Researcher: The target is a plasmid stabilization protein from Campylobacterota: MRIEKNPSFNDRLFSILKYIAINNPANAKNFKKELDKKITALLNMPFKYRQSIYHDDINVRDLVFKGYTITYIIDNDIIVIIDIFKWENR

The starting nanobody, numbered sequentially rather than by an antibody scheme, is: QVQLQESGGGLVQPGGSLRLSCAASGFTVNSYSMSWVRQAPGEGREWVSYIRRGSNKTYYARSVKGRFTIARDNVKNTLYLLMDSLKSDDTAVYYCARGSGGSASSPGFWHWGQGTQVTVSS

The predicted pose of the binder on its target:
Amino acid sequence: MRIEKNPSFNDRLFSILKYIAINNPANAKNFKKELDKKITALLNMPFKYRQSIYHDDINVRDLVFKGYTITYIIDNDIIVIIDIFKWENR
Amino acid sequence: QVQLQESGGGLVQPGGSLRLSCAASGFTVNSYSMSWVRQAPGEGREWVSYIRRGSNKTYYARSVKGRFTIARDNVKNTLYLLMDSLKSDDTAVYYCARGSGGSASSPGFWHWGQGTQVTVSS
Repeated sequence: MRIEKNPSFNDRLFSILKYIAINNPANAKNFKKELDKKITALLNMPFKYRQSIYHDDINVRDLVFKGYTITYIIDNDIIVIIDIFKWENR
Repeated sequence: QVQLQESGGGLVQPGGSLRLSCAASGFTVNSYSMSWVRQAPGEGREWVSYIRRGSNKTYYARSVKGRFTIARDNVKNTLYLLMDSLKSDDTAVYYCARGSGGSASSPGFWHWGQGTQVTVSS
């Protein structure tokens, strides 16, 4: 089983990291490090997080991390990370 | 070797419809998971739709669900995005993207083409 990150996730994560880094580059580095660890942990427990409230499918899951929602799809032997966004107001 | 060429974009009024095509060469479309993504000026790429390799299982972004349909034509080796009830917020360059194949040894590189412009304006 492996992780694939859709380009949309990478683009939005980059923007989030730039925003955090404006005030504190170390916080941006820690944010990415912790998030990568949580994403990698999905390889062991793909269904750990709840079904996405934004999709009507058991294979679409939401990982909530520091006020952000990371949506991913469980596609057989692949976990596809498709998006990251602020759950409040985007 | 691997090539994706999007077409079918254009200028359309709100409420209109378009069909985008993604002609693939160098690989079999059914052997890979495929996505549509879009990018408006000054923004990052936004995921639109995903179709699982070797099946017709499909997934959609909430903003397009019920209006857009992703489909595969294995005879023509082509991916489609059927877009109905278009809104101004759908204005973007649309890209098709190839994900992983069925082999565990394939790297998870995403490939995409040059895109096709969709403009929704009154």

How does it sit?

Modeller: All structures and binding changes here are computed, with no measurement to confirm them. The binder's Ser33, Tyr50 and Arg52 converge on target Asp75, while its Trp47, Tyr50 and Tyr59 cover a hydrophobic patch of target Val60, Ile73, Val80 and Ile82. CDR3 follows the target from Arg2 to Pro7, and framework Arg45 forms a salt bridge with target Asp11.

Researcher: What happens with R52Y, S100V and S106Y?

Modeller: Computed binding goes down. Arg52 pairs with target Asp75 and Ser100 hydrogen-bonds to target Arg2 and Glu4, while Ser106 has no stable partner. Losing those polar contacts may hurt, but the variant cannot be placed reliably.

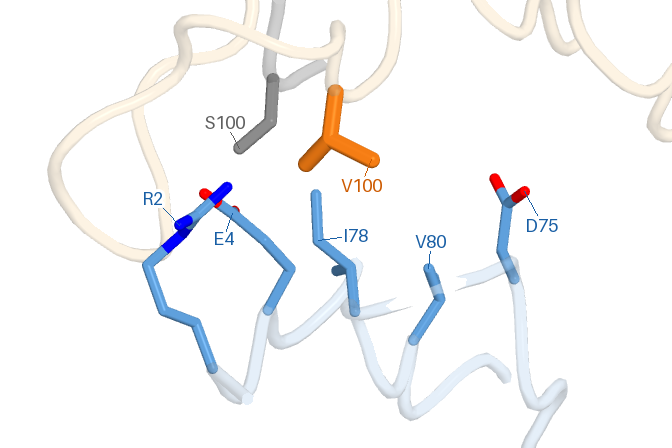
S100V near target Arg2 and Glu4, with the old side chain gray, the new orange and target residues blue. Throughout, dashed lines are the polar contacts of just the one model drawn; the text goes by what most predictions agree on, which may be fewer bonds.

Researcher: And G99A with W110Y, in CDR3?

Modeller: Predicted binding falls. Ala99, like glycine, only grazes target Glu4. Tyr110 keeps tryptophan's contacts with target Lys5, Asn6 and Pro7 and adds a hydrogen bond, so the contacts don't explain the drop.

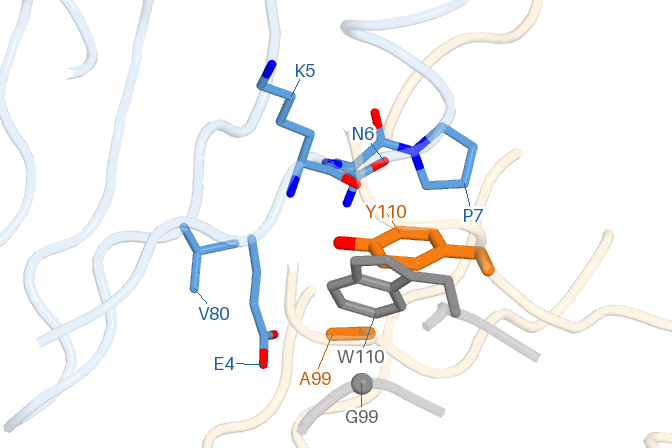
W110Y and G99A beside target Glu4 through Pro7.

Researcher: Y50V with S100Y?

Modeller: Computed binding drops sharply, with no dependable pose. Valine cannot reproduce Tyr50's hydrogen bond to target Asp75, and Tyr100 may crowd target Glu4; either could contribute.

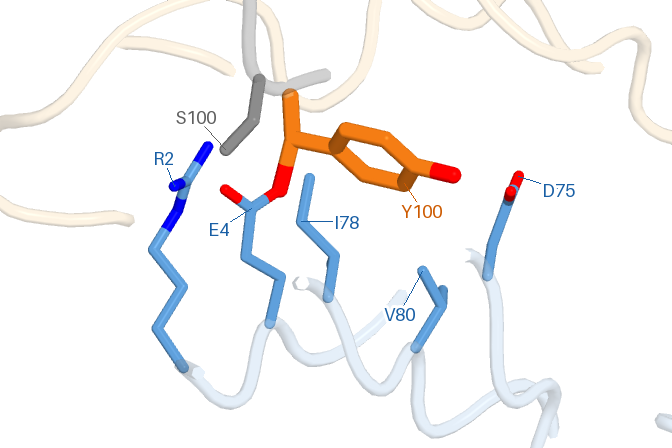
S100Y near target Arg2 and Glu4.

Researcher: Y59W with S105R?

Modeller: Computed binding goes up, making this the template for subsequent substitutions. In CDR2, Trp59 keeps tyrosine's packing, reaches target Asp75 and hydrogen-bonds to target Asp57. Position 105 has no stable contact either way, so the larger ring is a plausible, though unisolated, cause.

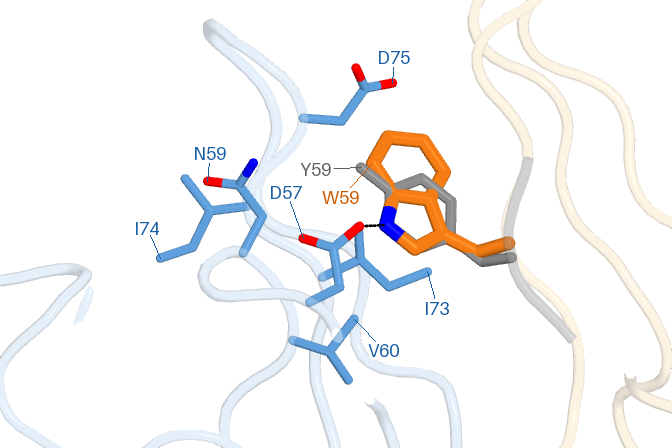
Y59W among target Asp57, Val60, Ile73 and Asp75.

Researcher: What about P107I and F109D in CDR3?

Modeller: They lower predicted binding. Neither new residue holds the target, and binder Gly101 and Trp110 lose hydrogen bonds to target Arg2 and Lys5, suggesting a disturbed loop.

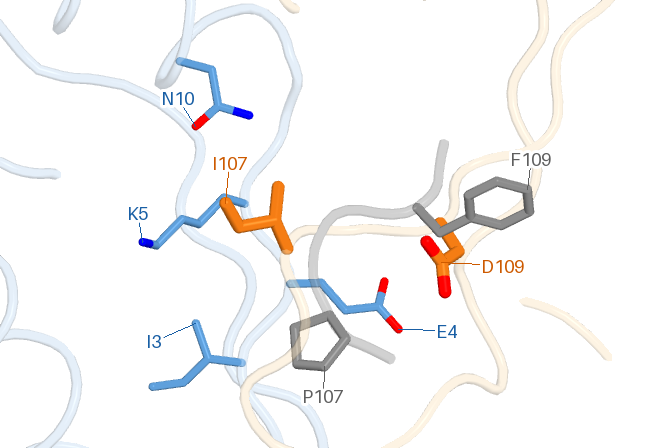
P107I and F109D near target Ile3, Lys5 and Asn10.

Researcher: W59Y, R105G and W110Y?

Modeller: Computed binding goes down. The tyrosines lose the tryptophans' hydrogen bonds to target Asp57 and the Lys5 backbone, which may explain it. Position 105 stays unengaged.

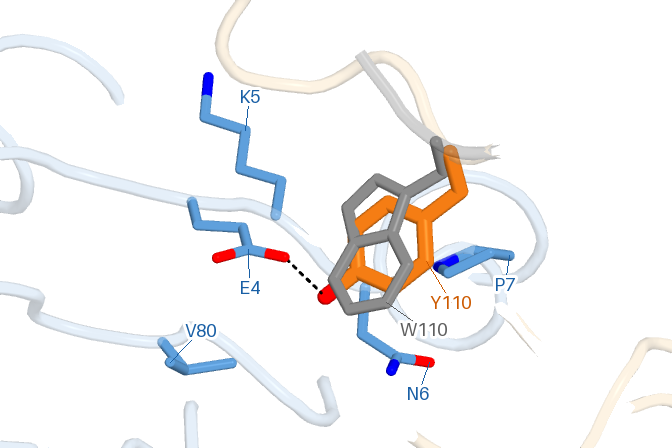
W110Y beside target Glu4 through Pro7.

Researcher: G99K, S103Y and P107L?

Modeller: Predicted binding falls steeply. Lys99 rests against target Glu4, but Tyr103 and Leu107 find no partner, and binder Ser100 and Gly101 lose hydrogen bonds to target Glu4 and Arg2. Added bulk may displace the loop.

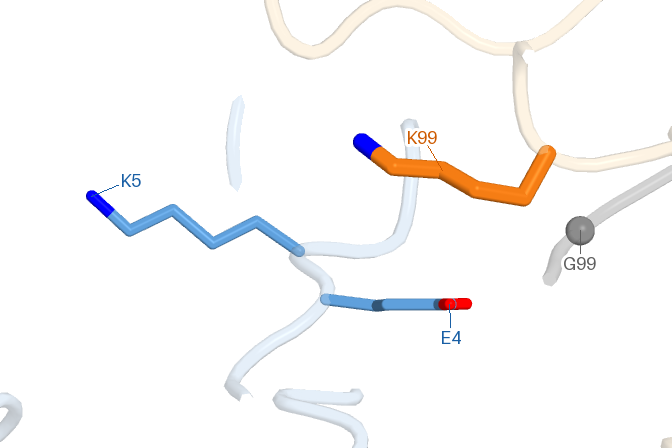
G99K near target Glu4 and Lys5.

Researcher: S35K, Y50V and S100M?

Modeller: Computed binding is far lower, and the placement is uncertain. The hydroxyls bonding to target Asp75 and Glu4 disappear, while a long lysine replaces Ser35 near target Asn6. Their effects cannot be separated.

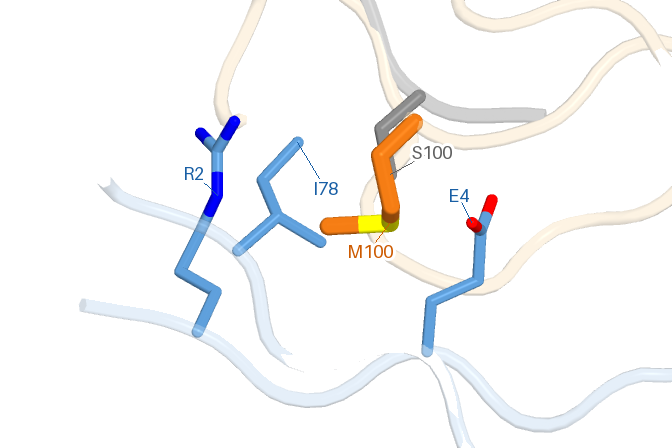
S100M near target Arg2, Glu4 and Ile78.

Researcher: G99N with W110H?

Modeller: Modelled binding declines. Asn99 gains packing against target Glu4, but His110 loses tryptophan's hold on target Lys5 through Pro7. A smaller, more polar ring probably covers that stretch poorly.

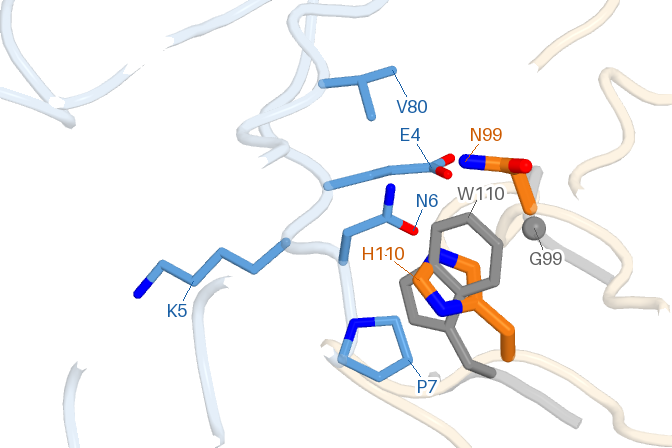
W110H and G99N beside target Glu4 through Pro7.

Researcher: Y50M, R52Q and S103D?

Modeller: Computed binding goes down. Met50 still touches target Ile73 and Val80 but loses Asp75, and Gln52 offers that aspartate a hydrogen bond instead of a salt bridge. Position 103 still only brushes target Arg2, so a looser grip on the aspartate seems likelier to matter.

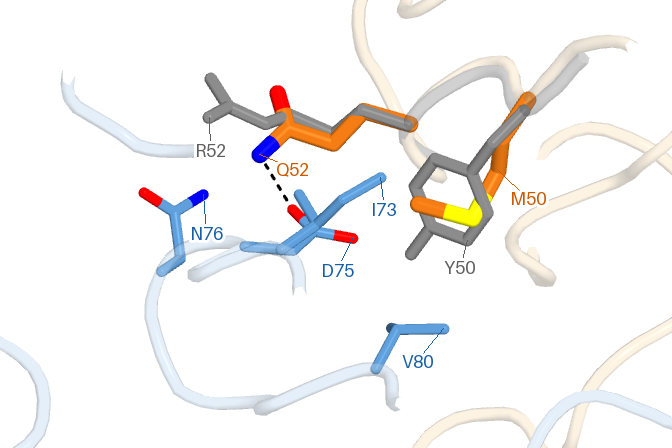
Y50M and R52Q around target Ile73, Asp75 and Val80.

Researcher: P107I and F109D again, now with W110F?

Modeller: Computed binding rises, and this becomes the template. The pose shifts: Phe110 gives up the hydrogen bond to target Lys5 and lies against target Asn6, Pro7 and Asn10, while Ile107 and Asp109 remain unengaged. That pair alone lowers predicted binding, so phenylalanine makes the difference in this setting, perhaps by letting the binder settle differently.

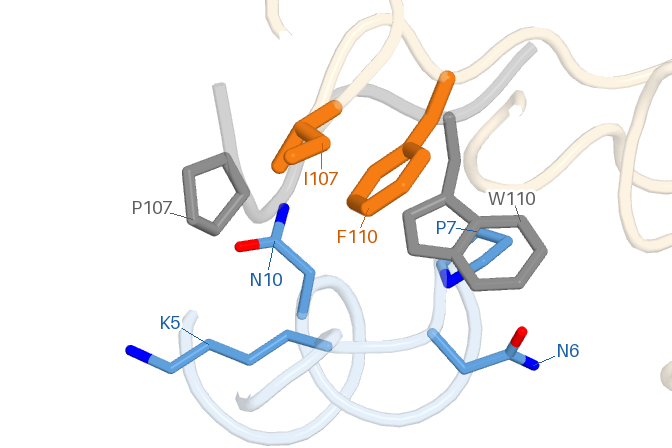
W110F and P107I near target Asn6, Pro7 and Asn10, with the old binder laid onto the new pose.

Researcher: W59Y, R98Y and S100K?

Modeller: Predicted binding drops a long way. In a shifted pose, Tyr59 lacks the hydrogen bond to target Asp57, and Tyr98 loses a faint contact with target Pro7. Despite its complementary charge, Lys100 loses serine's contact with target Glu4.

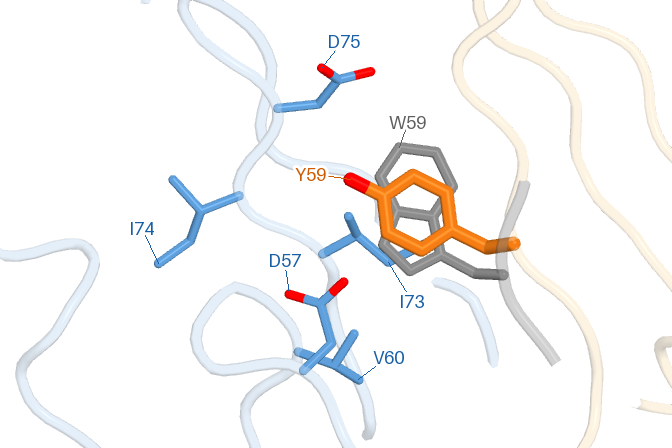
W59Y near target Asp57, Val60 and Ile73.

Researcher: R53Y with W59M, both in CDR2?

Modeller: Computed binding goes down sharply, leaving no trustworthy pose. In the template, Arg53 pairs with target Glu4 and Trp59 hydrogen-bonds to target Asp57. The replacements lack the charge and the ring NH, respectively, which may be the cost.

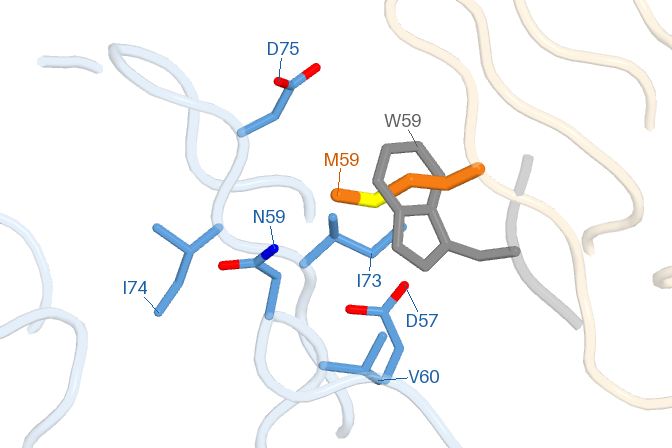
W59M near target Asp57, Ile73 and Asp75.

Researcher: Y50M with R98M?

Modeller: The predicted loss in binding is large, and the new contacts are uncertain. Tyr50 lies against target Asn6, Val80 and Ile82, whereas Arg98 only skims target Pro7. That suggests the ring matters, though the arginine could support the loop.

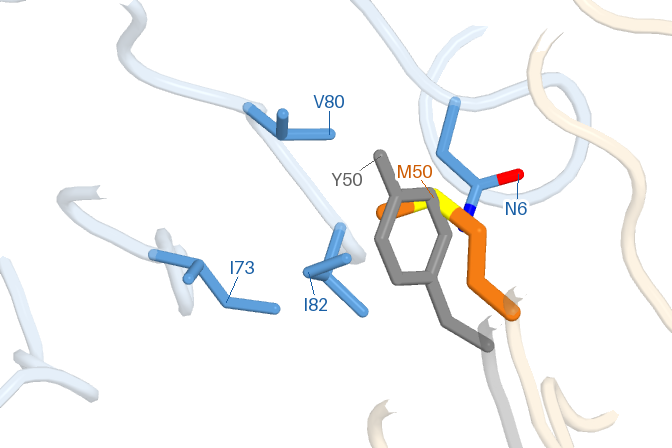
Y50M among target Asn6, Val80 and Ile82.

Researcher: W59Y with F110Y?

Modeller: Computed binding falls heavily. The pose shifts, and Tyr110 gains hydrogen bonds to target Glu4 and Asn6, while position 59 loses its bond to target Asp57. Extra hydrogen bonds need not pay, possibly because polar groups must first shed water.

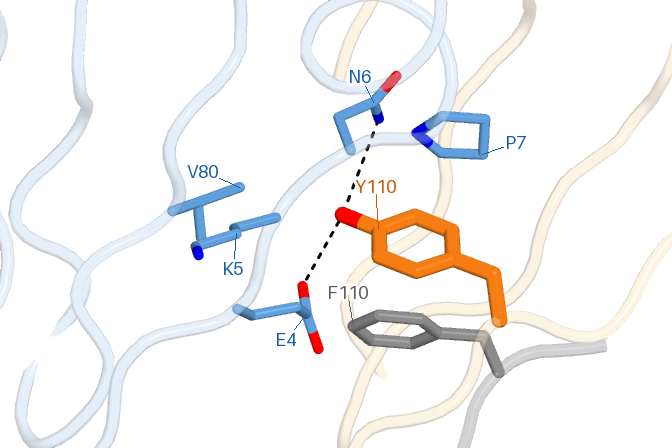
F110Y beside target Glu4 and Asn6, with the old binder laid onto the new pose.

Researcher: R98K, G99L and S100F?

Modeller: Modelled binding is much weaker. Lys98 has no stable partner, Leu99 merely skims the target, and Phe100 only grazes target Glu4, where serine sits snugly. The binder moves, perhaps to accommodate the bulk.

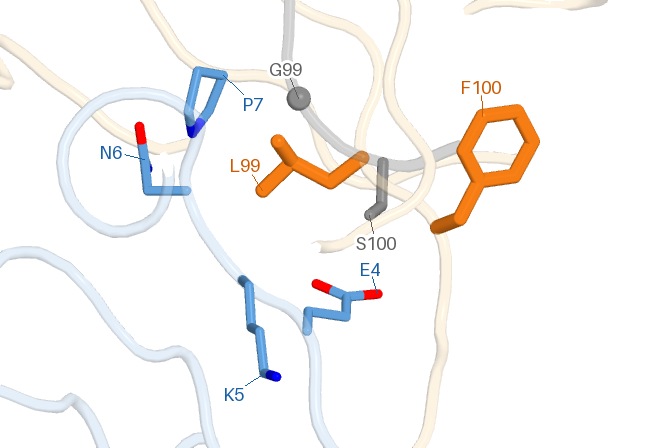
G99L and S100F along target Glu4 through Pro7.

Researcher: R53F with R98Q?

Modeller: Computed binding goes far down. The pose shifts and Gln98 makes no lasting contact. Phe53 meets target Ile78 and removes a like-charge approach to target Arg2, but sacrifices the salt bridge to target Glu4, which may matter more.

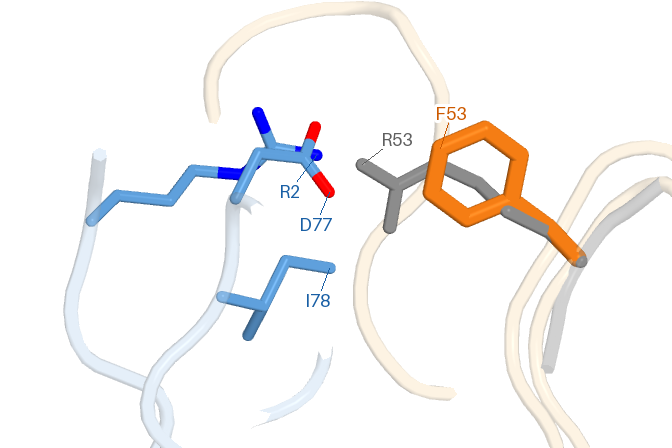
R53F near target Arg2, Asp77 and Ile78, with the old binder laid onto the new pose.

Researcher: Y32A with S33L, in CDR1?

Modeller: Computed binding goes up, and both substitutions join the template. Neither old residue holds the target steadily, nor does Ala32, but Leu33 reaches target Glu4 and Ile78. The pose shifts, bringing binder Val37 against target Pro7. Leucine's nonpolar surface plausibly helps, although Ala32 may contribute indirectly.

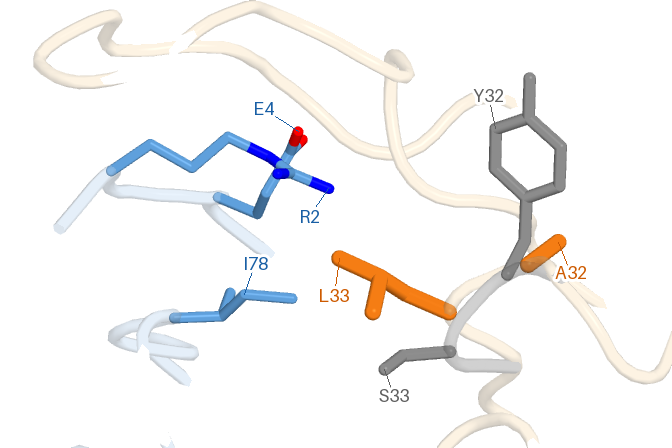
S33L and Y32A near target Glu4 and Ile78, with the old binder laid onto the new pose.

Researcher: Y50M, G108R and D109E?

Modeller: Predicted binding drops steeply. In the template, Gly108 makes backbone hydrogen bonds with target Ile3 and Lys5, and Asp109 engages target Lys5 and Asn10. Their replacements lose all of these in a shifted pose, and Met50 loses target Asp75. The longer CDR3 side chains may prevent close pairing with the target strand.

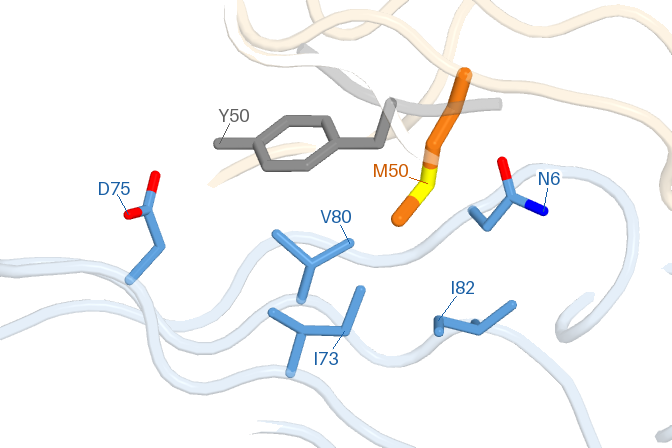
Y50M near target Ile73, Asp75, Val80 and Ile82.

Researcher: Which design is best overall?

Modeller: The one carrying Y32A, S33L, Y59W, S105R, P107I, F109D and W110F, with a confidently modelled interface and computed binding far above the start: QVQLQESGGGLVQPGGSLRLSCAASGFTVNSALMSWVRQAPGEGREWVSYIRRGSNKTWYARSVKGRFTIARDNVKNTLYLLMDSLKSDDTAVYYCARGSGGSARSIGDFHWGQGTQVTVSS

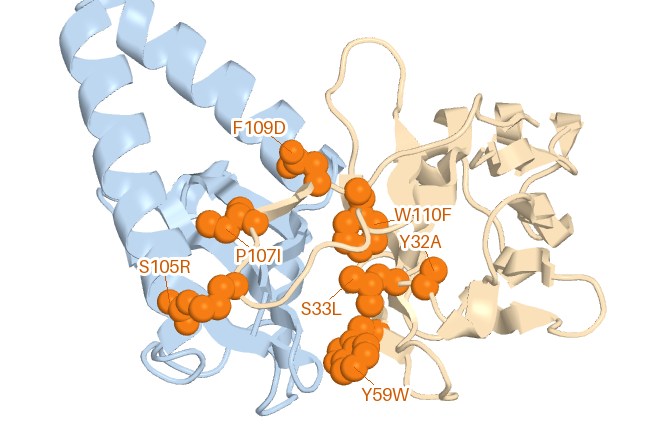
The final complex, target pale blue and binder pale orange, with side chains that differ from the start as orange spheres.

Researcher: What does this target want from a binder?

Modeller: The predictions favor aromatic cover of its hydrophobic patch by binder Trp47, Tyr50 and Trp59, with Leu33 against target Ile78. They also favor partners for its acids: binder Tyr50 and Arg52 for Asp75, Lys57 and Trp59 for Asp57, Arg53 for Asp77, and Arg45 for Asp11.

In the final model, CDR3 pairs its backbone with the target from Met1 to Lys5, using small residues such as Ser100 and Gly108. Binder Arg105 reaches target Leu43 and Asn44, Ile107 meets target Ile3 and Thr40, Asp109 pairs with target Lys5, and Phe110 covers target Glu4 through Pro7.

Although substitutions come in groups, leaving individual blame uncertain, the predictions argue against enlarging binder positions 99 and 100, removing Tyr50's ring, neutralizing Arg52 or Arg53, replacing Arg98 or Trp59, or putting tyrosine or histidine at 110.